# Fitting an antibody to a charged patch on a phage tail protein

Acidic and basic side chains crowd together at this site, beside exposed methionines and a tryptophan. A binder has to cover the oily surfaces while finding partners for the charges it takes out of water. The target was the Siphovirus-type tail component C-terminal domain-containing protein from Veillonella seminalis, and the binder an antibody Fv. All structures and binding effects here, however believable, were computed rather than measured.

Target sequence: MEVTKAPMVVHNLGSVDTPMTFRLIPKKEMPAVTIWHEEMKKHMKLSDALLIAPRMAMVNTKEGTVWRDEANSINTFSGQFLSAVPGKNTFFYTGGAGRIEISFTNRWFL

Starting antibody, numbered sequentially along each chain: VH: EVQLVESGGGLVQPGGSLRLSCAASGFTISDDYMHWVRQSPGKGLEWVARIYPEYGSTRYADSVKGRFTISADTSKNTAYLQMNSLRAEDTAIYYCSRINLDKNPGMDYWGQGTLVTVSS VL: DIQMTQSPILLSASVGDRVTITCRASQDISNNLAWYQQRTNGSPRLLIYSASNLQSGVPSRFSGSRSGTDFTLTISSLQPEDIADYYCQQSEDSPKTFGAGTKVEIK

The two are predicted to dock like this:
Amino acid sequence: MEVTKAPMVVHNLGSVDTPMTFRLIPKKEMPAVTIWHEEMKKHMKLSDALLIAPRMAMVNTKEGTVWRDEANSINTFSGQFLSAVPGKNTFFYTGGAGRIEISFTNRWFL
Amino acid sequence: EVQLVESGGGLVQPGGSLRLSCAASGFTISDDYMHWVRQSPGKGLEWVARIYPEYGSTRYADSVKGRFTISADTSKNTAYLQMNSLRAEDTAIYYCSRINLDKNPGMDYWGQGTLVTVSS
Amino acid sequence: DIQMTQSPILLSASVGDRVTITCRASQDISNNLAWYQQRTNGSPRLLIYSASNLQSGVPSRFSGSRSGTDFTLTISSLQPEDIADYYCQQSEDSPKTFGAGTKVEIK
């Protein structure tokens, strides 16, 4: 499983798209975060005024879930649940000081 | 099988200290939210503290803030509650529980509880 | 803090009765509510999470619902083994808070 921080370039060494987990960890607050995937030309947005340190958010793109700590916060989500495509994946974000950690597992196809 | 086993309760005088342990088996605590919840006849169930061990992220009830410290040792798969400056109103059964958000957002496993009595 | 007002405090009913326990949150908590059962000398047991989702292994006579900030636990046909205390708990924000509890007994 690969974990990286912004600026976020990750390499999916597998041969198929794989789902991802994003952890949003605000320094002070992240009330309106947009995460961009350059190669897919897609984005996800979390609009959550309650995402204030020391709270954190987790987006699981396999399950399509969004949690602020232990609260279901799927209603804050818009855009598309992002995947890591085979090869180079470039992510960047806007909307607050902090860090975004990305994790995924390489997957293979015949 | 998932199990949580609390220990470390006992009788202590006001102002004293105790350290509670919550030994987990059947799952790894590193990615779970570990909670302490206490129960007394006058107050029912009261959430006390939680830790997310991977990040060391902690939260406390106002009634215990500054006196209690929650911690985790992932190598021992155990959560702890250090209780200092104990008061009579801290007398309760202390439960350990967990939340695994990959399964559901509820406290789906609880220990048997350990009794803490604060009396002079 | 988010307050959970639970009612009734005591509920006496007969085997087979439909019983209803309510909790009101002091502010919007979305569906971030769980229900717990606690039998005498036992630990709490999760019944319902996310307001209406039945936990694995819990009998289907238990159900949960939400209307705004009002939440309801229903036992469709009360059984002798359902004698217990019942608690709601919100998970929208810290500190997590419980209702005061409802004692269910069979008359």

The target presented R23, M56, M58, W67, R68 and E101 on strands, and P54, R55 and the stretch from D69 to N72 in loops. Each round tested replacements in the incumbent, the best design up to that point.

## The heavy-chain CDR-H1 and CDR-H2 surface

The first round made heavy-chain Y33->F in CDR-H1, and it ranked lower. The tyrosine had rested against target D69 and E70, whereas the phenylalanine variant could not be placed reliably on the target. A hydroxyl plausibly makes a ring a better neighbour for carboxylates.

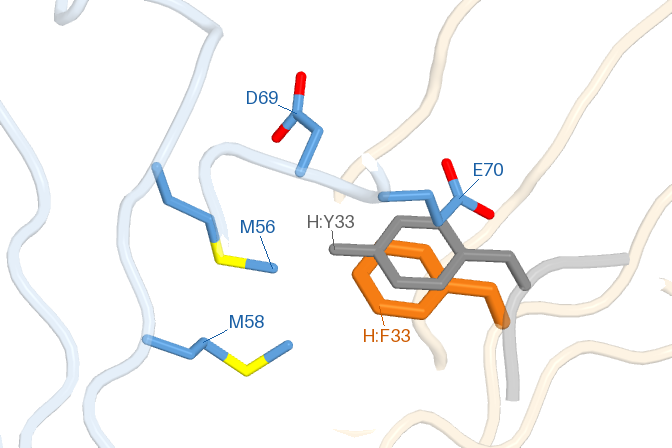
Heavy-chain Y33->F near target M56, M58, D69 and E70, with the old side chain gray, the new one orange and target residues blue. These views use one predicted model apiece and draw its polar contacts as dashes; the text goes by what most predictions agree on, which may be fewer bonds.

Heavy-chain E54->S and R59->K in CDR-H2, together with light-chain S91->G in CDR-L3, scored below the incumbent. Serine gave up the salt bridge to target R23. Lysine stayed against target P54 and near the like-charged R55, but lost arginine's bridge to D69. Light-chain position 91 only grazed the target with either residue. The broken ion pairs may have outweighed new hydrogen bonds from heavy-chain Y33 and S57, though no replacement was isolated.

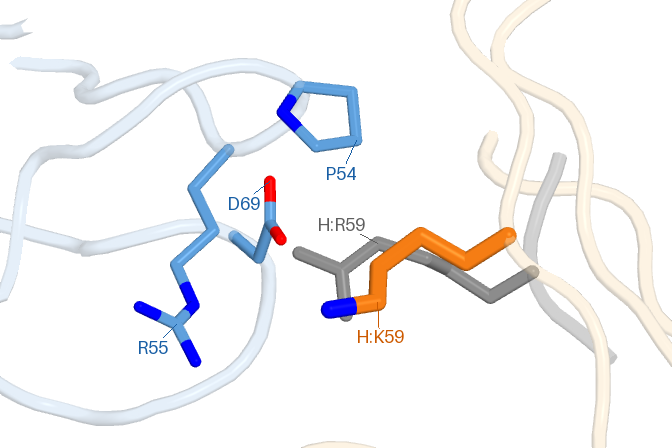
Heavy-chain R59->K with target P54, R55 and D69.

Heavy-chain Y55->N, also in CDR-H2, brought a predicted loss. Tyrosine had covered target R23, I25, M56 and E101 and hydrogen-bonded to E101, while asparagine merely brushed I25 and M56. The small amide probably could not replace the ring's broad surface.

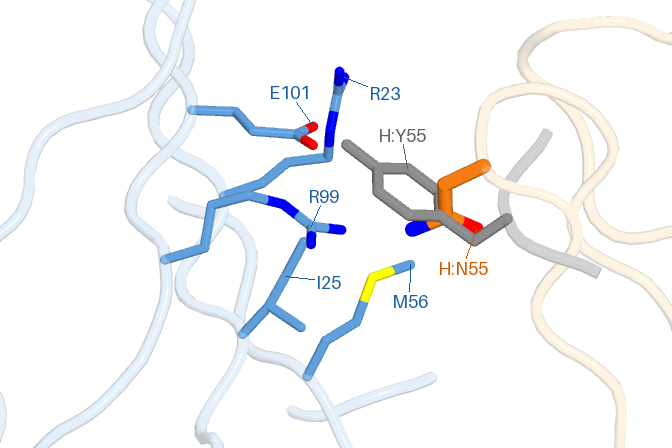
Heavy-chain Y55->N with target R23, I25, M56, R99 and E101.

Next door, heavy-chain G56->D ranked higher and was carried forward. Neither residue kept a steady contact with the target, but heavy-chain R59 gained a hydrogen bond to the backbone of target P54. The effect may have been indirect, through loop shape or charge.

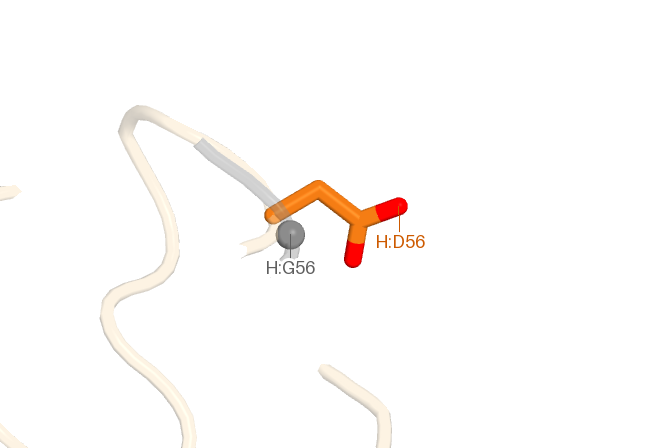
Heavy-chain G56->D, with no target residue close enough to draw.

## The loops around target W67 and its neighbours

Heavy-chain P105->W in CDR-H3 produced a large predicted loss. Proline had sat against target W67, and with tryptophan no dependable complex emerged. Proline is compact and restricts the backbone, so either added bulk or a looser loop could have been responsible.

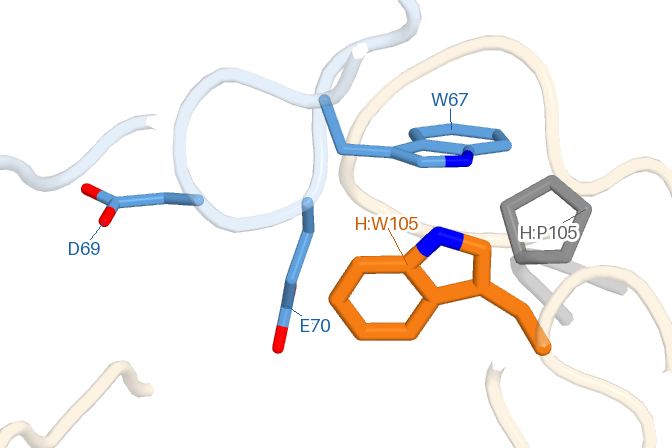
Heavy-chain P105->W with target W67, D69 and E70.

A round combining heavy-chain Y55->R with light-chain S91->T and D93->L, both in CDR-L3, ranked lower. Arginine formed a salt bridge to target E101 and still touched M56, but brought positive charge close to R23 and R99. Leucine forfeited aspartate's bridge to target R55, and threonine hardly reached A71. Repulsion and the lost bridge were both plausible costs, and could not be separated.

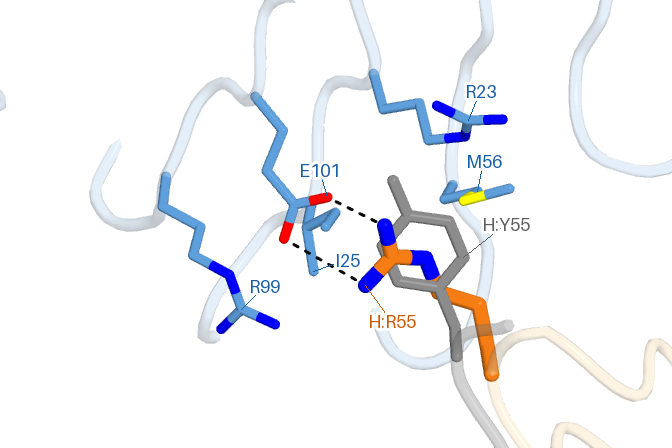
Heavy-chain Y55->R with target R23, I25, M56, R99 and E101.

Light-chain N32->Q in CDR-L1 scored far below the incumbent. Asparagine had lain against target A71 and hydrogen-bonded to the backbone of N72, while the glutamine variant yielded no trustworthy arrangement. A backbone partner has little freedom to move, so an extra methylene may have pushed the amide out of register.

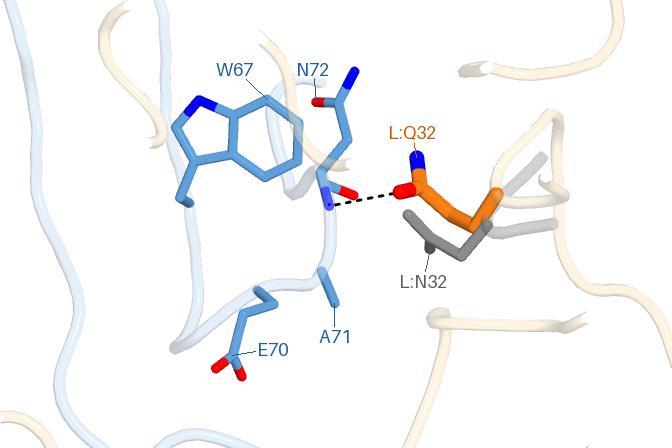
Light-chain N32->Q with target W67, E70, A71 and N72.

Light-chain E92->Q in CDR-L3 left the ranking essentially unchanged, and the incumbent stayed. Glutamate's salt bridge to target R68 gave way to faint contact with L50, R68 and A71. An ion pair can contribute little when it only repays the cost of shedding water, as perhaps happened here.

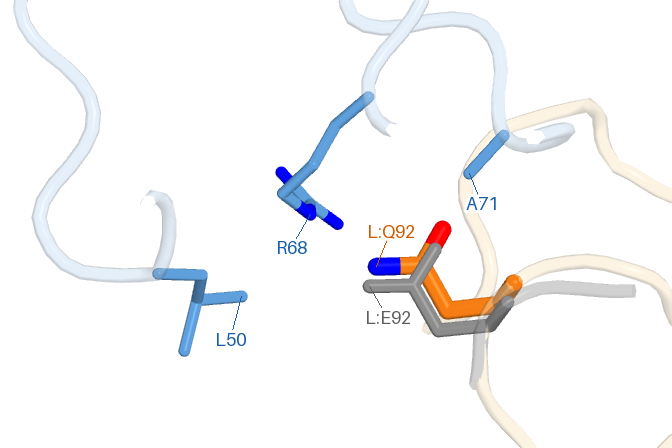
Light-chain E92->Q with target L50, R68 and A71.

Heavy-chain L101->I in CDR-H3 scored about level and was not kept. Isoleucine preserved leucine's contacts with target W67 and E70 but not M58, and heavy-chain R59 lost its polar links to target P54 and D69. Light-chain K96 settled against target E70, possibly compensating. Either aliphatic shape seemed acceptable.

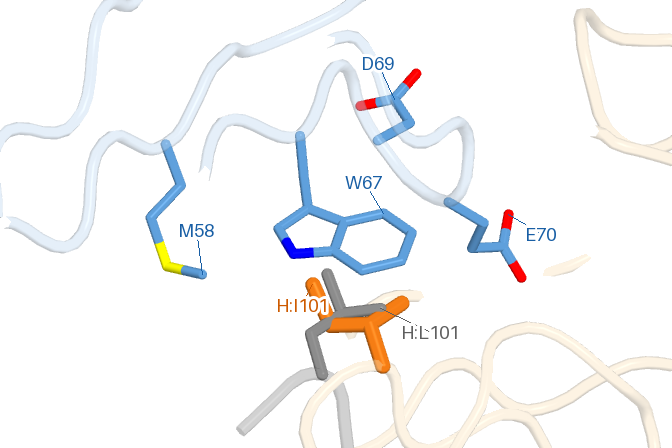
Heavy-chain L101->I with target M58, W67, D69 and E70.

## The surfaces facing target E70 and R23

Light-chain S94->Y in CDR-L3 gave a predicted gain and joined the incumbent. Serine had made no lasting contact, but tyrosine reached target D69 and hydrogen-bonded to E70. Its length and hydroxyl apparently suited this acidic loop, even though heavy-chain R50 lost a salt bridge to E70 and heavy-chain R59 its hydrogen bond to target P54.

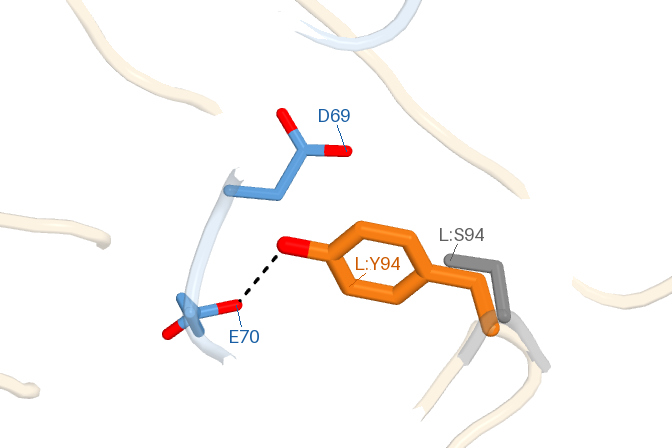
Light-chain S94->Y with target D69 and E70.

Heavy-chain E54->K, Y55->F and S57->D, all in CDR-H2, scored above the incumbent and were adopted together. The glutamate had no steady partner by then, and lysine only skimmed target S103. Phenylalanine kept contact with target R23 and reached M58, giving up I25, M56 and E101. Where serine had scarcely touched target M56, aspartate formed a salt bridge to R23. Offering that arginine both a ring and a carboxylate could explain the gain, but the credit belonged to the set.

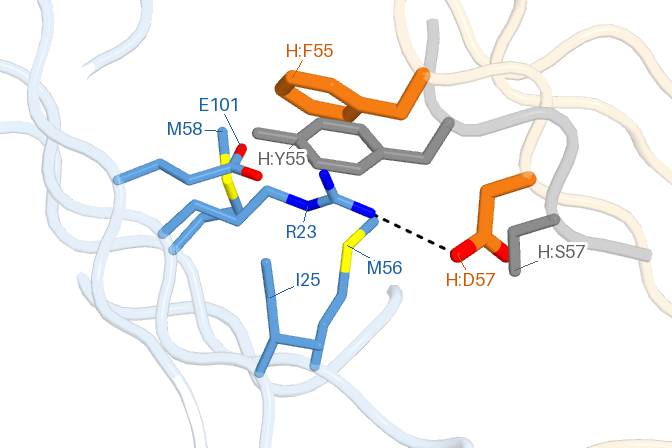
Heavy-chain Y55->F and S57->D with target R23, I25, M56, M58 and E101.

With light-chain Y94->N, the design ranked far lower. Tyrosine's packing on target D69 and E70 and its hydrogen bond to E70 dwindled to glancing contact, and the returning bridge from heavy-chain R50 to E70 did not rescue it. Like serine, asparagine was probably too short.

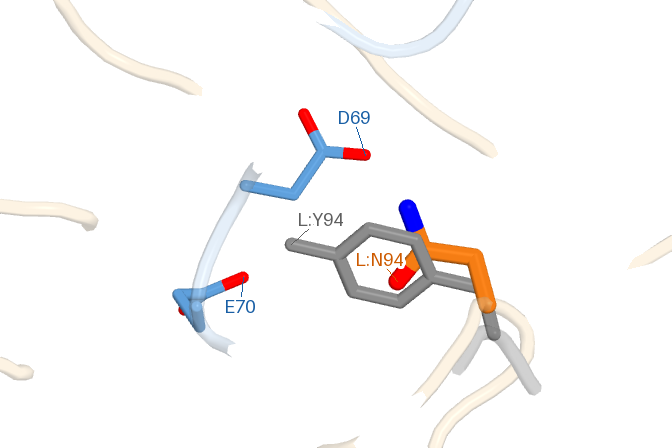
Light-chain Y94->N with target D69 and E70.

Heavy-chain F55->Y and P105->R, with light-chain S91->T, gave a large predicted loss. The original residues had contacted target R23 and M58, contacted W67, and grazed E70 and A71, respectively; the new complex was too uncertain to interpret. Losing the proline was a reasonable suspect, given the earlier tryptophan result, but this round could not assign blame.

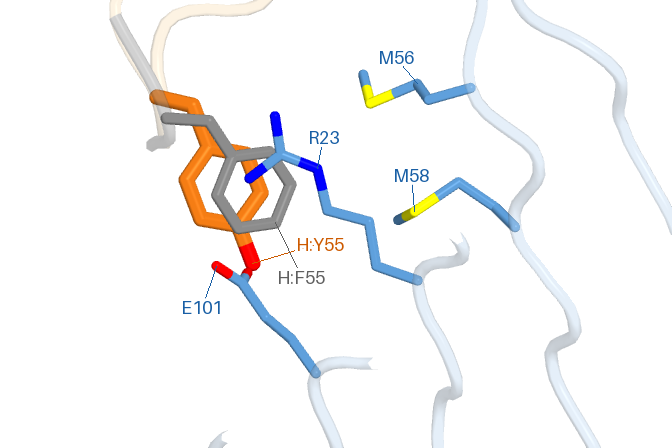
Heavy-chain F55->Y with target R23, M56, M58 and E101.

## The CDR-L3 side of the site

Light-chain E92->Q, tried on the updated incumbent, again made no clear difference to the ranking and was not adopted. The bridge to target R68 once more faded to slight contact with L50, R68 and A71, supporting the inference that this charge was dispensable.

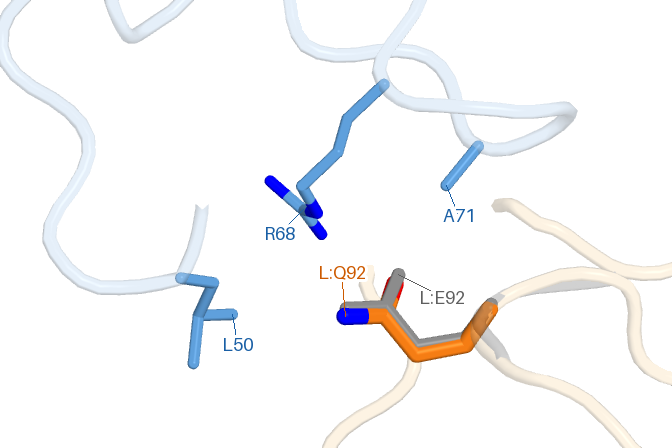
Light-chain E92->Q with target L50, R68 and A71.

Light-chain S91->M scored below the incumbent. Both side chains only brushed target E70 and A71, and heavy-chain L101 gained contact with E70. These contacts did not explain the loss.

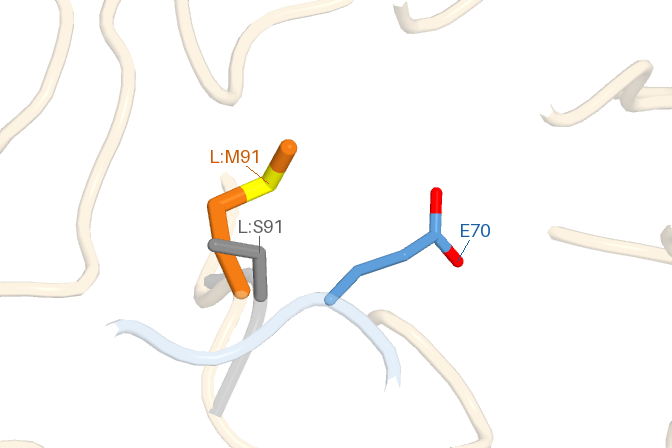
Light-chain S91->M with target E70.

## What the target asked of a binder

The best design carried heavy-chain E54->K, Y55->F, G56->D and S57->D, plus light-chain S94->Y. It ranked far higher than the start, with a confidently predicted interface.

Final antibody: VH: EVQLVESGGGLVQPGGSLRLSCAASGFTISDDYMHWVRQSPGKGLEWVARIYPKFDDTRYADSVKGRFTISADTSKNTAYLQMNSLRAEDTAIYYCSRINLDKNPGMDYWGQGTLVTVSS VL: DIQMTQSPILLSASVGDRVTITCRASQDISNNLAWYQQRTNGSPRLLIYSASNLQSGVPSRFSGSRSGTDFTLTISSLQPEDIADYYCQQSEDYPKTFGAGTKVEIK

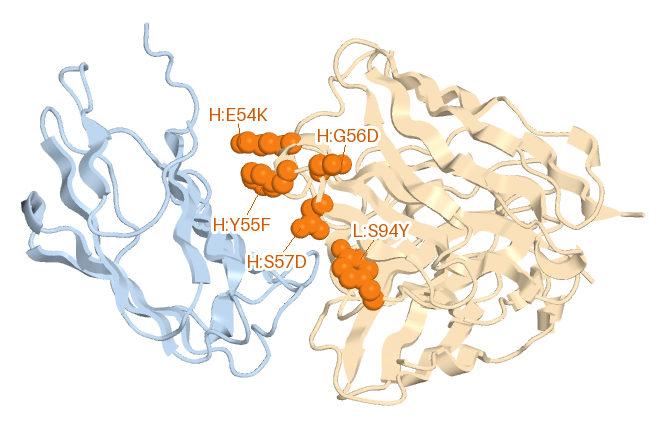
The whole final complex, with the target pale blue, the binder pale orange and side chains that differ from the start as orange spheres.

The predictions favored surrounding target D69 and E70 with hydroxyl-bearing rings, at heavy-chain Y33 and light-chain Y94. Positive charges and hydrogen-bond donors completed that setting: heavy-chain R50, R59 and H35, and light-chain K96, though none was tested alone. Near target R23, they favored an aromatic residue at heavy-chain 55 and, as part of a combined change, aspartate at 57. Aspartate at heavy-chain 56 helped without direct contact.

Target W67 was best served by heavy-chain P105 with leucine or isoleucine at 101, and the backbone of target N72 by the short amide of light-chain N32. Light-chain D93 paired with target R55 in the final model, while the charge on light-chain E92 appeared optional.

The predictions argued against removing the hydroxyl of heavy-chain Y33, putting large residues at heavy-chain 105, lengthening light-chain N32, or using short polar residues at heavy-chain 55 or light-chain 94. They also favored leaving light-chain S91 alone, since every design that changed it ranked lower, although only methionine was tested in isolation.